# A minibinder for an ImmA/IrrE family metallo-endopeptidase

The target is an ImmA/IrrE family metallo-endopeptidase from a Caldilineaceae bacterium, or possibly one domain of it. The binding site is built mainly from helices and loops, and the binder is a 69-residue miniprotein with two helices. Nothing here rests on a binding measurement: every structure and outcome is computed.

Target sequence: MPKSLRLSTEDSTVHARMRAVLSSIQQEFDFSTFTWPGFVDWLSQRQGKQVLLVPIPTESSSLFGGWISTAAAEFIFFDKGTLPMHQIHIQLHEIAHMLCGHSTFHADQEHMSQSQEEIMALAASAMRMRHVAESETEQEAEILTALIQSAIFSHGRQEALTRFDFQNHDEEVLVYMMELG

Starting binder: SRRRLRRAARRALRRLKRKIAELEPEYRRALREKGADSEEAEALAEELNDYYYAYYRVRIILVQVEANL

Predicted complex (target, then binder):
């Protein structure tokens, strides 16, 4: 198999797997009435424990989020210092790892009471786990994230368009390029 | 033509990601040094928000193209 053909075949297979994951999610969660609290509530029911979104102050643009599972909760850590739209993306990326069944660190805390110091230690561990994650699992998470975002936008496209100002020159160029077929 | 569209989308994503990476540190610096209500922080936030929105829009288009939707 040529190297370029092998890469193309792998890309198609990964998208098919992630589409199947999205299809399974759509059987349990109605994206046509998507709300962020509703999605997090559904996730908590699916996981059998509370999913907690924990903002962490960071100074680096290269820092990502993290996910740590404990007996008490699923902790989703995200960069507090970036824009809200990107914070949501970071949260979805970590949730995508969870939905794909990827491995994460499992801490043995049995109680929800955590000092701020303990929370920051968990966040540091979660971020270290992300830095050593395999490229395949990161690719799967990125694809599933985009598929979930697509499902959200497809059902709310009209409202999103009324709030969007098409003054971004790069976006206008991209739309033109997308019409070249 | 889907191959051409896919390549264009991937190139746009790389360009947008590079622009975001250039501006994020400046935005965080402006927040830290001048505050969220400063003219500099507000201008950077507006520009970054446009780049993030375009980035996620192109990601959705790429997924649709690669999934043959």
């Amino acid at each position: 198999m040529p190297k370029s053909l092998r890469l193309s075949t792998e890309d198609s297979t990964v998208h098919a797997r992630m589409r199947a994951v999205l299809s399974s999610i759509q059987q349990e969660f109605d994206f046509s009435t998507f709300t962020w609290p509703g999605f997090v509530d559904w996730l908590s029911q699916r996981q059998g424990k509370q999913v907690l979104l924990v903002p962490i102050p960071t100074e680096s643009s290269s820092l990502f989020g993290g996910w740590i599972s404990t007996a008490a909760a699923e902790f989703i850590f995200f960069d507090k210092g970036t824009l809200p739209m990107h914070q949501i993306h970071i949260q979805l990326h970590e949730i995508a790892h969870m939905l794909c069944g990827h491995s994460t660190f499992h801490a043995d805390q049995e109680h929800m009471s955590q000092s701020q110091e303990e929370i920051m230690a968990l966040a540091a561990s979660a971020m270290r786990m992300r830095h050593v994650a395999e490229s395949e699992t990161e690719q799967e998470a990125e694809i599933l994230t985009a598929l979930i975002q697509s499902a959200i936008f497809s059902h709310g496209r009209q409202e999103a368009l009324t709030r969007f100002d098409f003054q971004n020159h790069d976006e206008e160029v991209l739309v033109y390029m997308m019409e070249l077929g | 033509s889907r191959r051409r569209l896919r390549r264009a989308a991937r190139r746009a994503l790389r360009r947008l990601k590079r622009k975001i990476a250039e501006l994020e540190p400046e935005y965080r610096r402006a927040l830290r040094e001048k505050g969220a209500d400063s003219e500099e922080a507000e201008a950077l936030a507006e520009e970054l928000n446009d780049y993030y929105y375009a980035y996620y829009r192109v990601r959705i288009i790429l997924v649709q193209v690669e999934a043959n939707l």

All replacements are in the binder. Each trial is made on the best design so far and compared with it.

1. L48M with E66L is predicted to be harmful. In the starting design, Leu48 on the second helix rests on the target's Leu83, while Glu66, near the end of that helix, hydrogen-bonds to the target's His15. A leucine side chain cannot make that bond, and methionine is more flexible than the leucine it replaces. The variant has no reliable pose, so these remain possible causes only. The starting design stays.

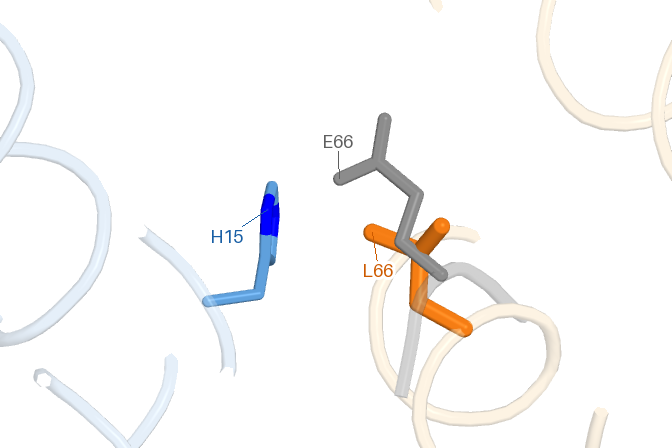
E66L beside the target's His15, with the variant laid onto the earlier design's pose, the old side chain gray, the new one orange and target residues blue. Only one of the repeated predictions is pictured each time, with dashes for its possible hydrogen bonds; the text follows the consensus of the predictions, so the two can differ.

2. The variant carrying P25Y and Y56Q scores below the starting design and is set aside. Pro25, on the first helix, has no lasting target contact. Tyr56, on the second, lies against the target's Met85 and His89 and hydrogen-bonds to its His86. Glutamine is polar but lacks the broad ring, a plausible loss, although the variant cannot be placed with confidence.

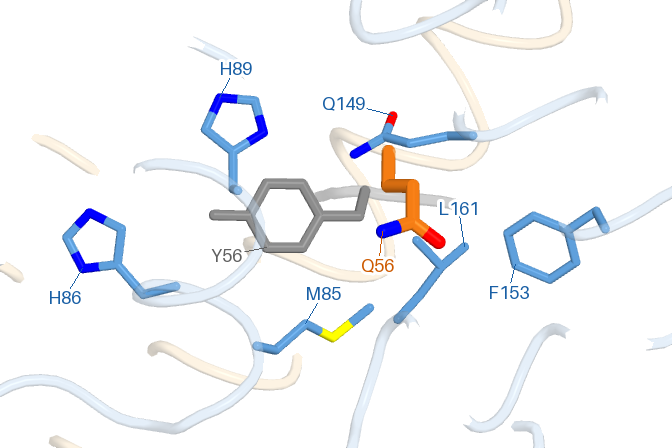
Y56Q among target residues including Met85, His86 and His89.

3. With A54I and I61V, the design is expected to be a stronger binder. Ala54 makes no consistent contact, whereas Ile54 reaches from the second helix to the target's Ala160, Leu161, Phe164 and Phe166. Position 61 trades contact with the target's Met178 for its neighbor Met177. Covering a nonpolar patch with a larger hydrocarbon side chain is the likelier source of the gain, but the two effects are not separated. Both replacements are carried forward.

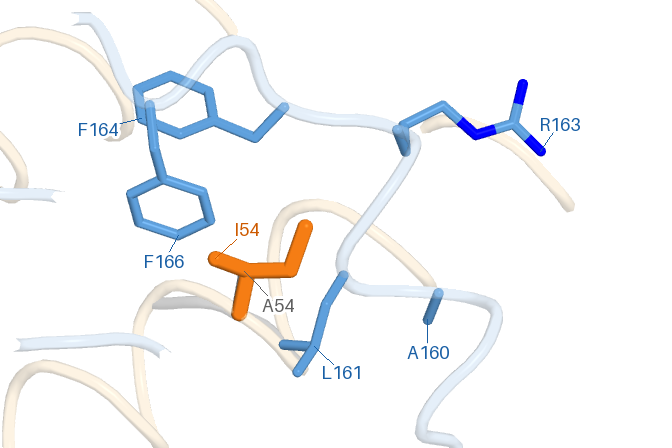
A54I near the target's Ala160, Leu161, Phe164 and Phe166, with the old binder laid onto the new pose.

4. E46Q with R57F is far inferior by the score, and neither is kept. Glu46 only grazes the target's Arg163. Arg57 is more involved, lying along the target's Phe153 and Met178 and hydrogen-bonding to the Met178 backbone. Phenylalanine might seem suited to such nonpolar neighbors, but it is rigid and its ring cannot donate that bond. No dependable pose emerges to confirm this reading.

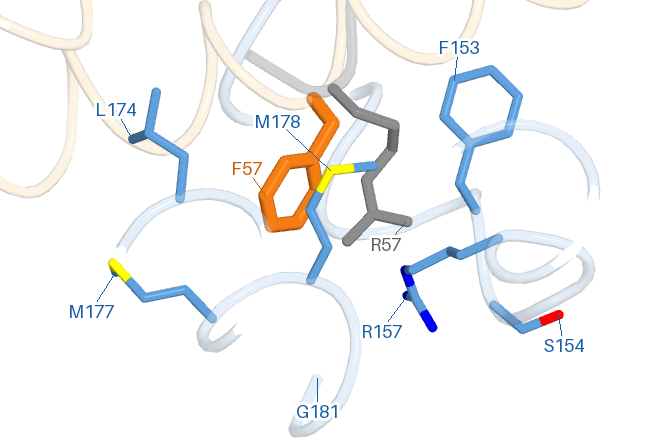
R57F with target residues including Phe153, Met177 and Met178.

5. E24Y and I60D together give a design expected to be a weaker binder. Glu24 hydrogen-bonds to the target's Thr82, whereas Tyr24 just brushes its Leu83. Ile60 spans the target's Ala146, Gln149, Ser150 and Phe153, of which Asp60 retains only Ala146. A short, charged side chain probably covers this surface poorly. The binder's Arg11 gains a salt bridge to the target's Glu171, but the variant is still dropped.

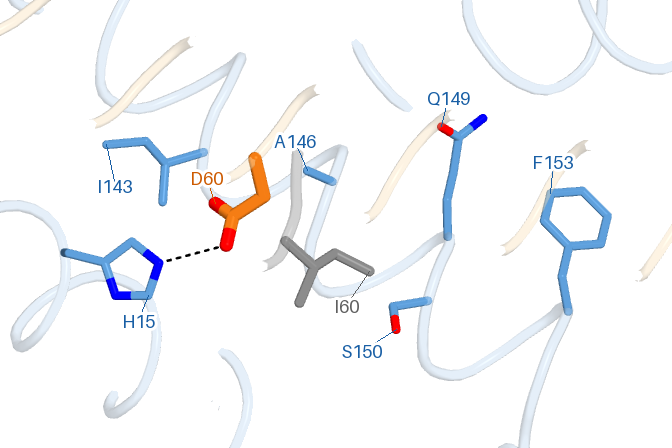
I60D with target residues including Ala146, Gln149, Ser150 and Phe153.

6. The pair L48W and R57V is predicted to be very harmful and is discarded. Tryptophan puts a much bulkier group where Leu48 meets the target's Leu83. Valine has neither the reach of Arg57 nor a side-chain donor for the backbone of the target's Met178. The pose is uncertain, and either replacement could be responsible.

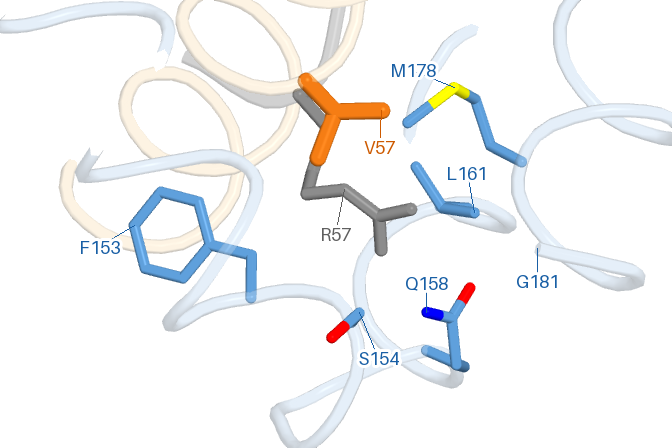
R57V with target residues including Phe153 and Met178.

7. Combining E46K with Y56F scores below the best design so far, which stands. Lys46 reverses the charge near the target's Arg163, where it may be repelled. Phe56 keeps an aromatic ring but lacks the hydroxyl with which Tyr56 can bond to the target's His86. Even this small deletion may matter, though without a trustworthy pose it cannot be told apart from the charge reversal.

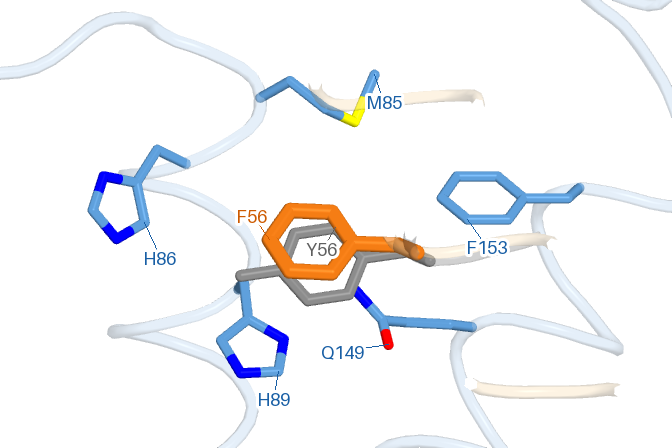
Y56F with target residues including Met85, His86 and His89.

8. A12L with L31V is expected to make a much stronger binder. Both lie on the first helix. Ala12 scarcely reaches the target, while Leu12 settles against its Phe164, Phe166 and Glu171, adjoining the patch covered by the binder's Ile54. Nearby, the binder's Arg15 gains a hydrogen bond to the target's Gln167, and its Lys19 meets the target's Phe164. Position 31 has no steady contact before or after, so better packing at position 12 is the natural inference, though it is not tested alone. Both replacements join the best design so far.

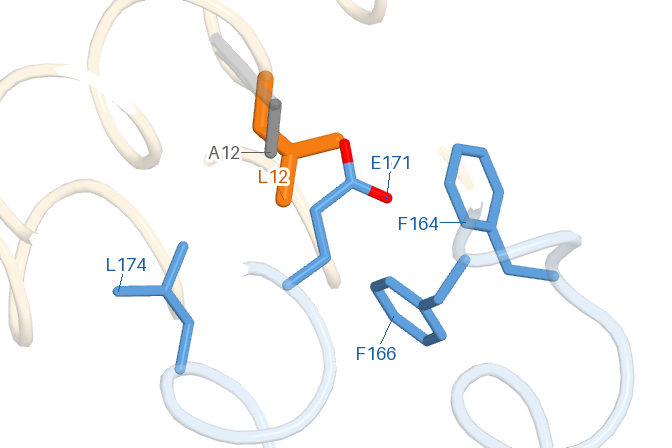
A12L against the target's Phe164, Phe166, Glu171 and Leu174.

9. Y53L with Y56W scores far below the best design so far and is not retained. Tyr53 contacts the target's Met85, Arg157, Gln158 and Leu161, whereas Leu53 reaches only Met85 and Gly156. Trp56 still packs, but its hydrogen bond goes to the target's His89 instead of His86. On the other helix, the binder's Leu12 loses the target's Phe166 and Glu171. The altered shapes in the middle of the interface may shift the whole binder.

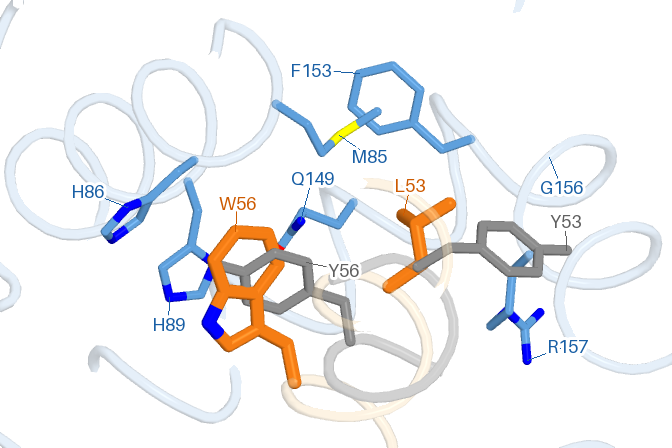
Y53L and Y56W with target residues including Met85, His86, His89 and Arg157.

10. By the score, N49Y with R59A is inferior, and both are dropped. Tyr49 keeps the contact that Asn49 has with the target's Arg157 and adds its Leu83 and Met85. Ala59, however, gives up the hydrogen bond from Arg59 to the backbone of the target's Glu142 and hardly meets the surface. The added packing may be too little to repay the loss of that polar anchor.

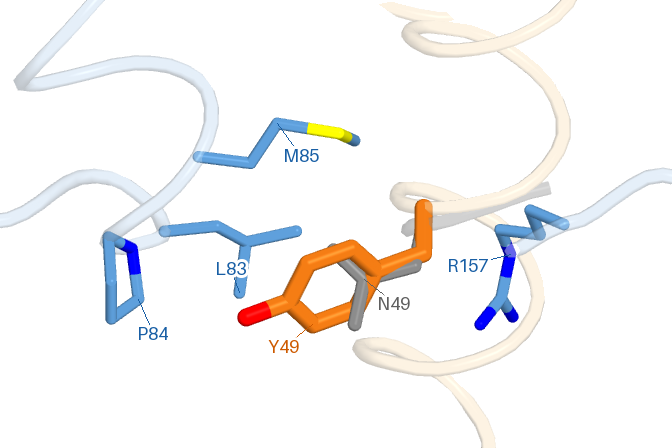
N49Y near the target's Leu83, Pro84, Met85 and Arg157.

11. A much weaker binder is expected from D50K with R59L, so the design is left unchanged. Asp50 forms salt bridges with the target's Arg157 and Arg163. Lys50 keeps only the contact with the target's Ala160 and brings a positive charge toward those arginines. The binder's Glu46 also loses its bonds to the target's Arg157, and Leu59 cannot replace the bond to its Glu142 backbone. The charge reversal probably adds to the cost of removing Arg59.

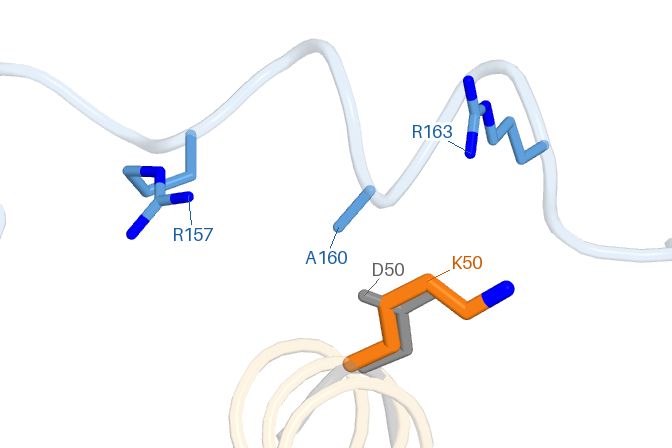
D50K beside the target's Arg157, Ala160 and Arg163.

12. Making R28L and R59H together is predicted to be harmful, and neither goes forward. Arg28, on the first helix, forms a salt bridge with the target's Asp79, while Leu28 merely skims its Gly81. His59 touches the target's Glu142 without bonding to its backbone. The binder's Tyr52 also loses the target's Thr82 and Leu83. Both sites appear to suit the reach and hydrogen-bond donors of arginine.

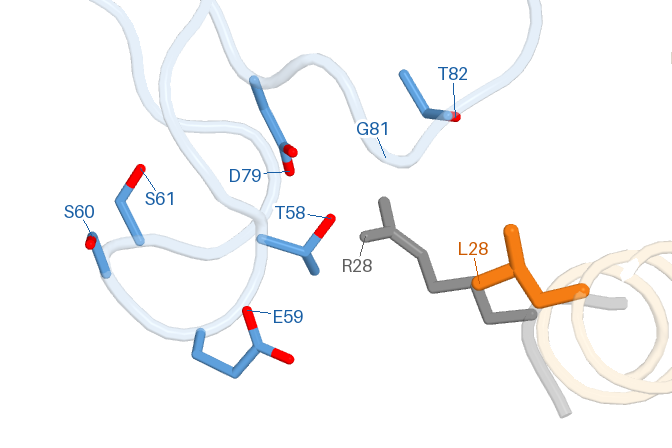
R28L with target residues including Thr58, Ser61, Asp79 and Gly81.

13. R15K with Y51R scores below the best design so far and is set aside. Arg15 lies on the target's Phe164 and Gln167, hydrogen-bonds to Gln167 and the Asp165 backbone, and pairs with Glu171. Lys15 preserves only the salt bridge. Arg51, meanwhile, largely gives up the contact that Tyr51 has with the target's Phe164. Keeping the charge at position 15 does not preserve the network, presumably because arginine's flat, branched end can serve several partners at once.

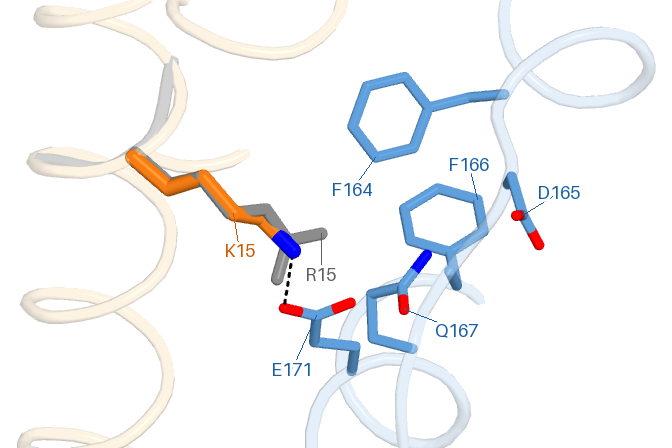
R15K with the target's Phe164, Asp165, Phe166, Gln167 and Glu171.

14. R15M alone is predicted to be very harmful, and Arg15 stays. Methionine is long but uncharged and offers no side-chain donor. It loses the hydrogen bonds and the salt bridge to the target's Glu171, leaving a glancing contact with its Phe164. This single replacement isolates position 15 as important, and suggests that length is no substitute for polar bonding there.

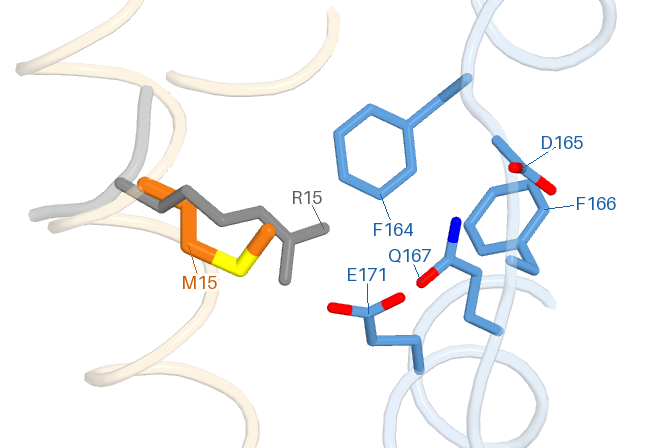
R15M with the target's Phe164, Asp165, Phe166, Gln167 and Glu171.

15. R57K alone is superior by the score. Lys57 keeps the packing and the backbone hydrogen bond at the target's Met178, and adds contact with its Phe153, which Arg57 no longer makes at this stage. The binder's Tyr53 and Arg59 gain hydrogen bonds to the target's Gln158 and His89, respectively. Unlike phenylalanine or valine, lysine retains a flexible chain ending in a charged donor, and its slimmer tip may fit better than arginine's. It is carried forward.

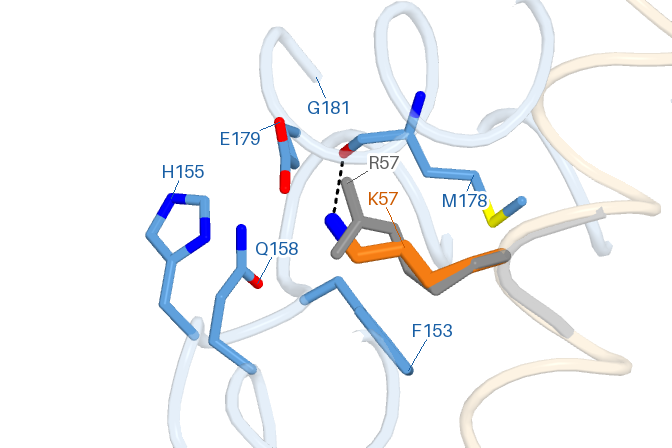
R57K with target residues including Phe153, Gln158 and Met178.

16. With I60T alone, the design is expected to be a much weaker binder, so Ile60 remains. Isoleucine covers the target's Ala146, Gln149 and Ser150, while threonine meets only Ser150. Farther away, the binder's Arg28 and Tyr52 lose hydrogen bonds to the target's Thr58 and Thr82, and new salt bridges elsewhere do not compensate. As with aspartate, a smaller, more polar side chain seems unable to fill this site.

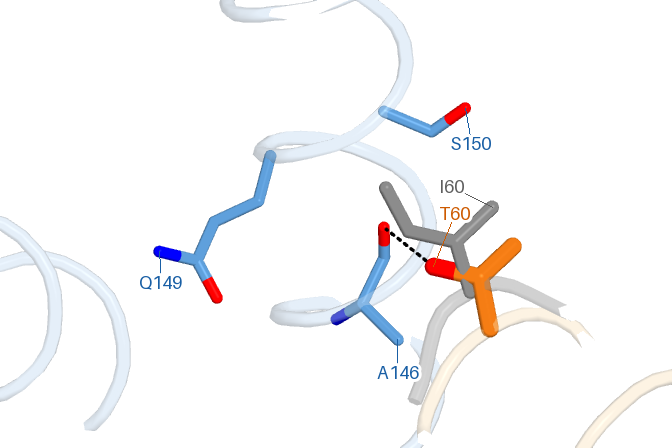
I60T against the target's Ala146, Gln149 and Ser150.

The best design overall comes from trial 15 and carries A12L, L31V, A54I, R57K and I61V. It scores far above the starting design, and its interface is predicted with confidence.

Final binder: SRRRLRRAARRLLRRLKRKIAELEPEYRRAVREKGADSEEAEALAEELNDYYYIYYKVRIVLVQVEANL

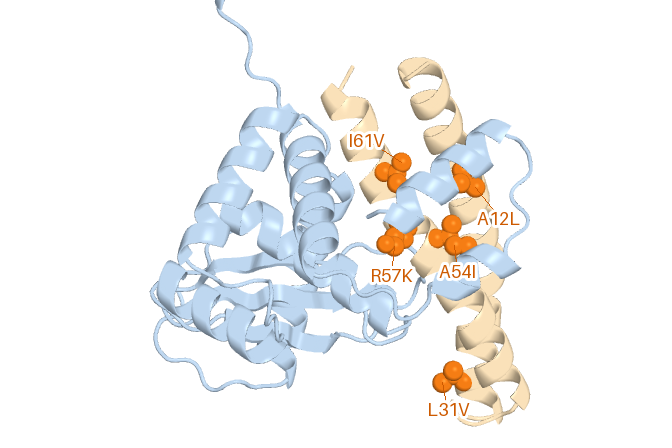
The whole final complex, with the target pale blue, the binder pale orange and side chains that differ from the start shown as orange spheres.

For this target, the predictions favor substantial nonpolar side chains at binder positions 12 and 54, covering the target's Phe164 and Phe166, and isoleucine at 60 against its Ala146, Gln149 and Ser150. They favor arginine at 15 for the target's Asp165 backbone, Gln167 and Glu171, and lysine at 57 for its Phe153 and Met178. The evidence is firmest at positions 15, 57 and 60, where replacements are tested alone.

Paired trials also support tyrosines at binder positions 53 and 56, around the target's Met85 and His86, and aspartate at 50, facing its Arg157 and Arg163. They likewise support arginines at 28 and 59, reaching the target's Asp79 and the backbone of its Glu142. The predictions argue against small polar residues at 60, positive charge at 46 or 50, and nonpolar replacements for side chains that anchor the binder through hydrogen bonds or salt bridges.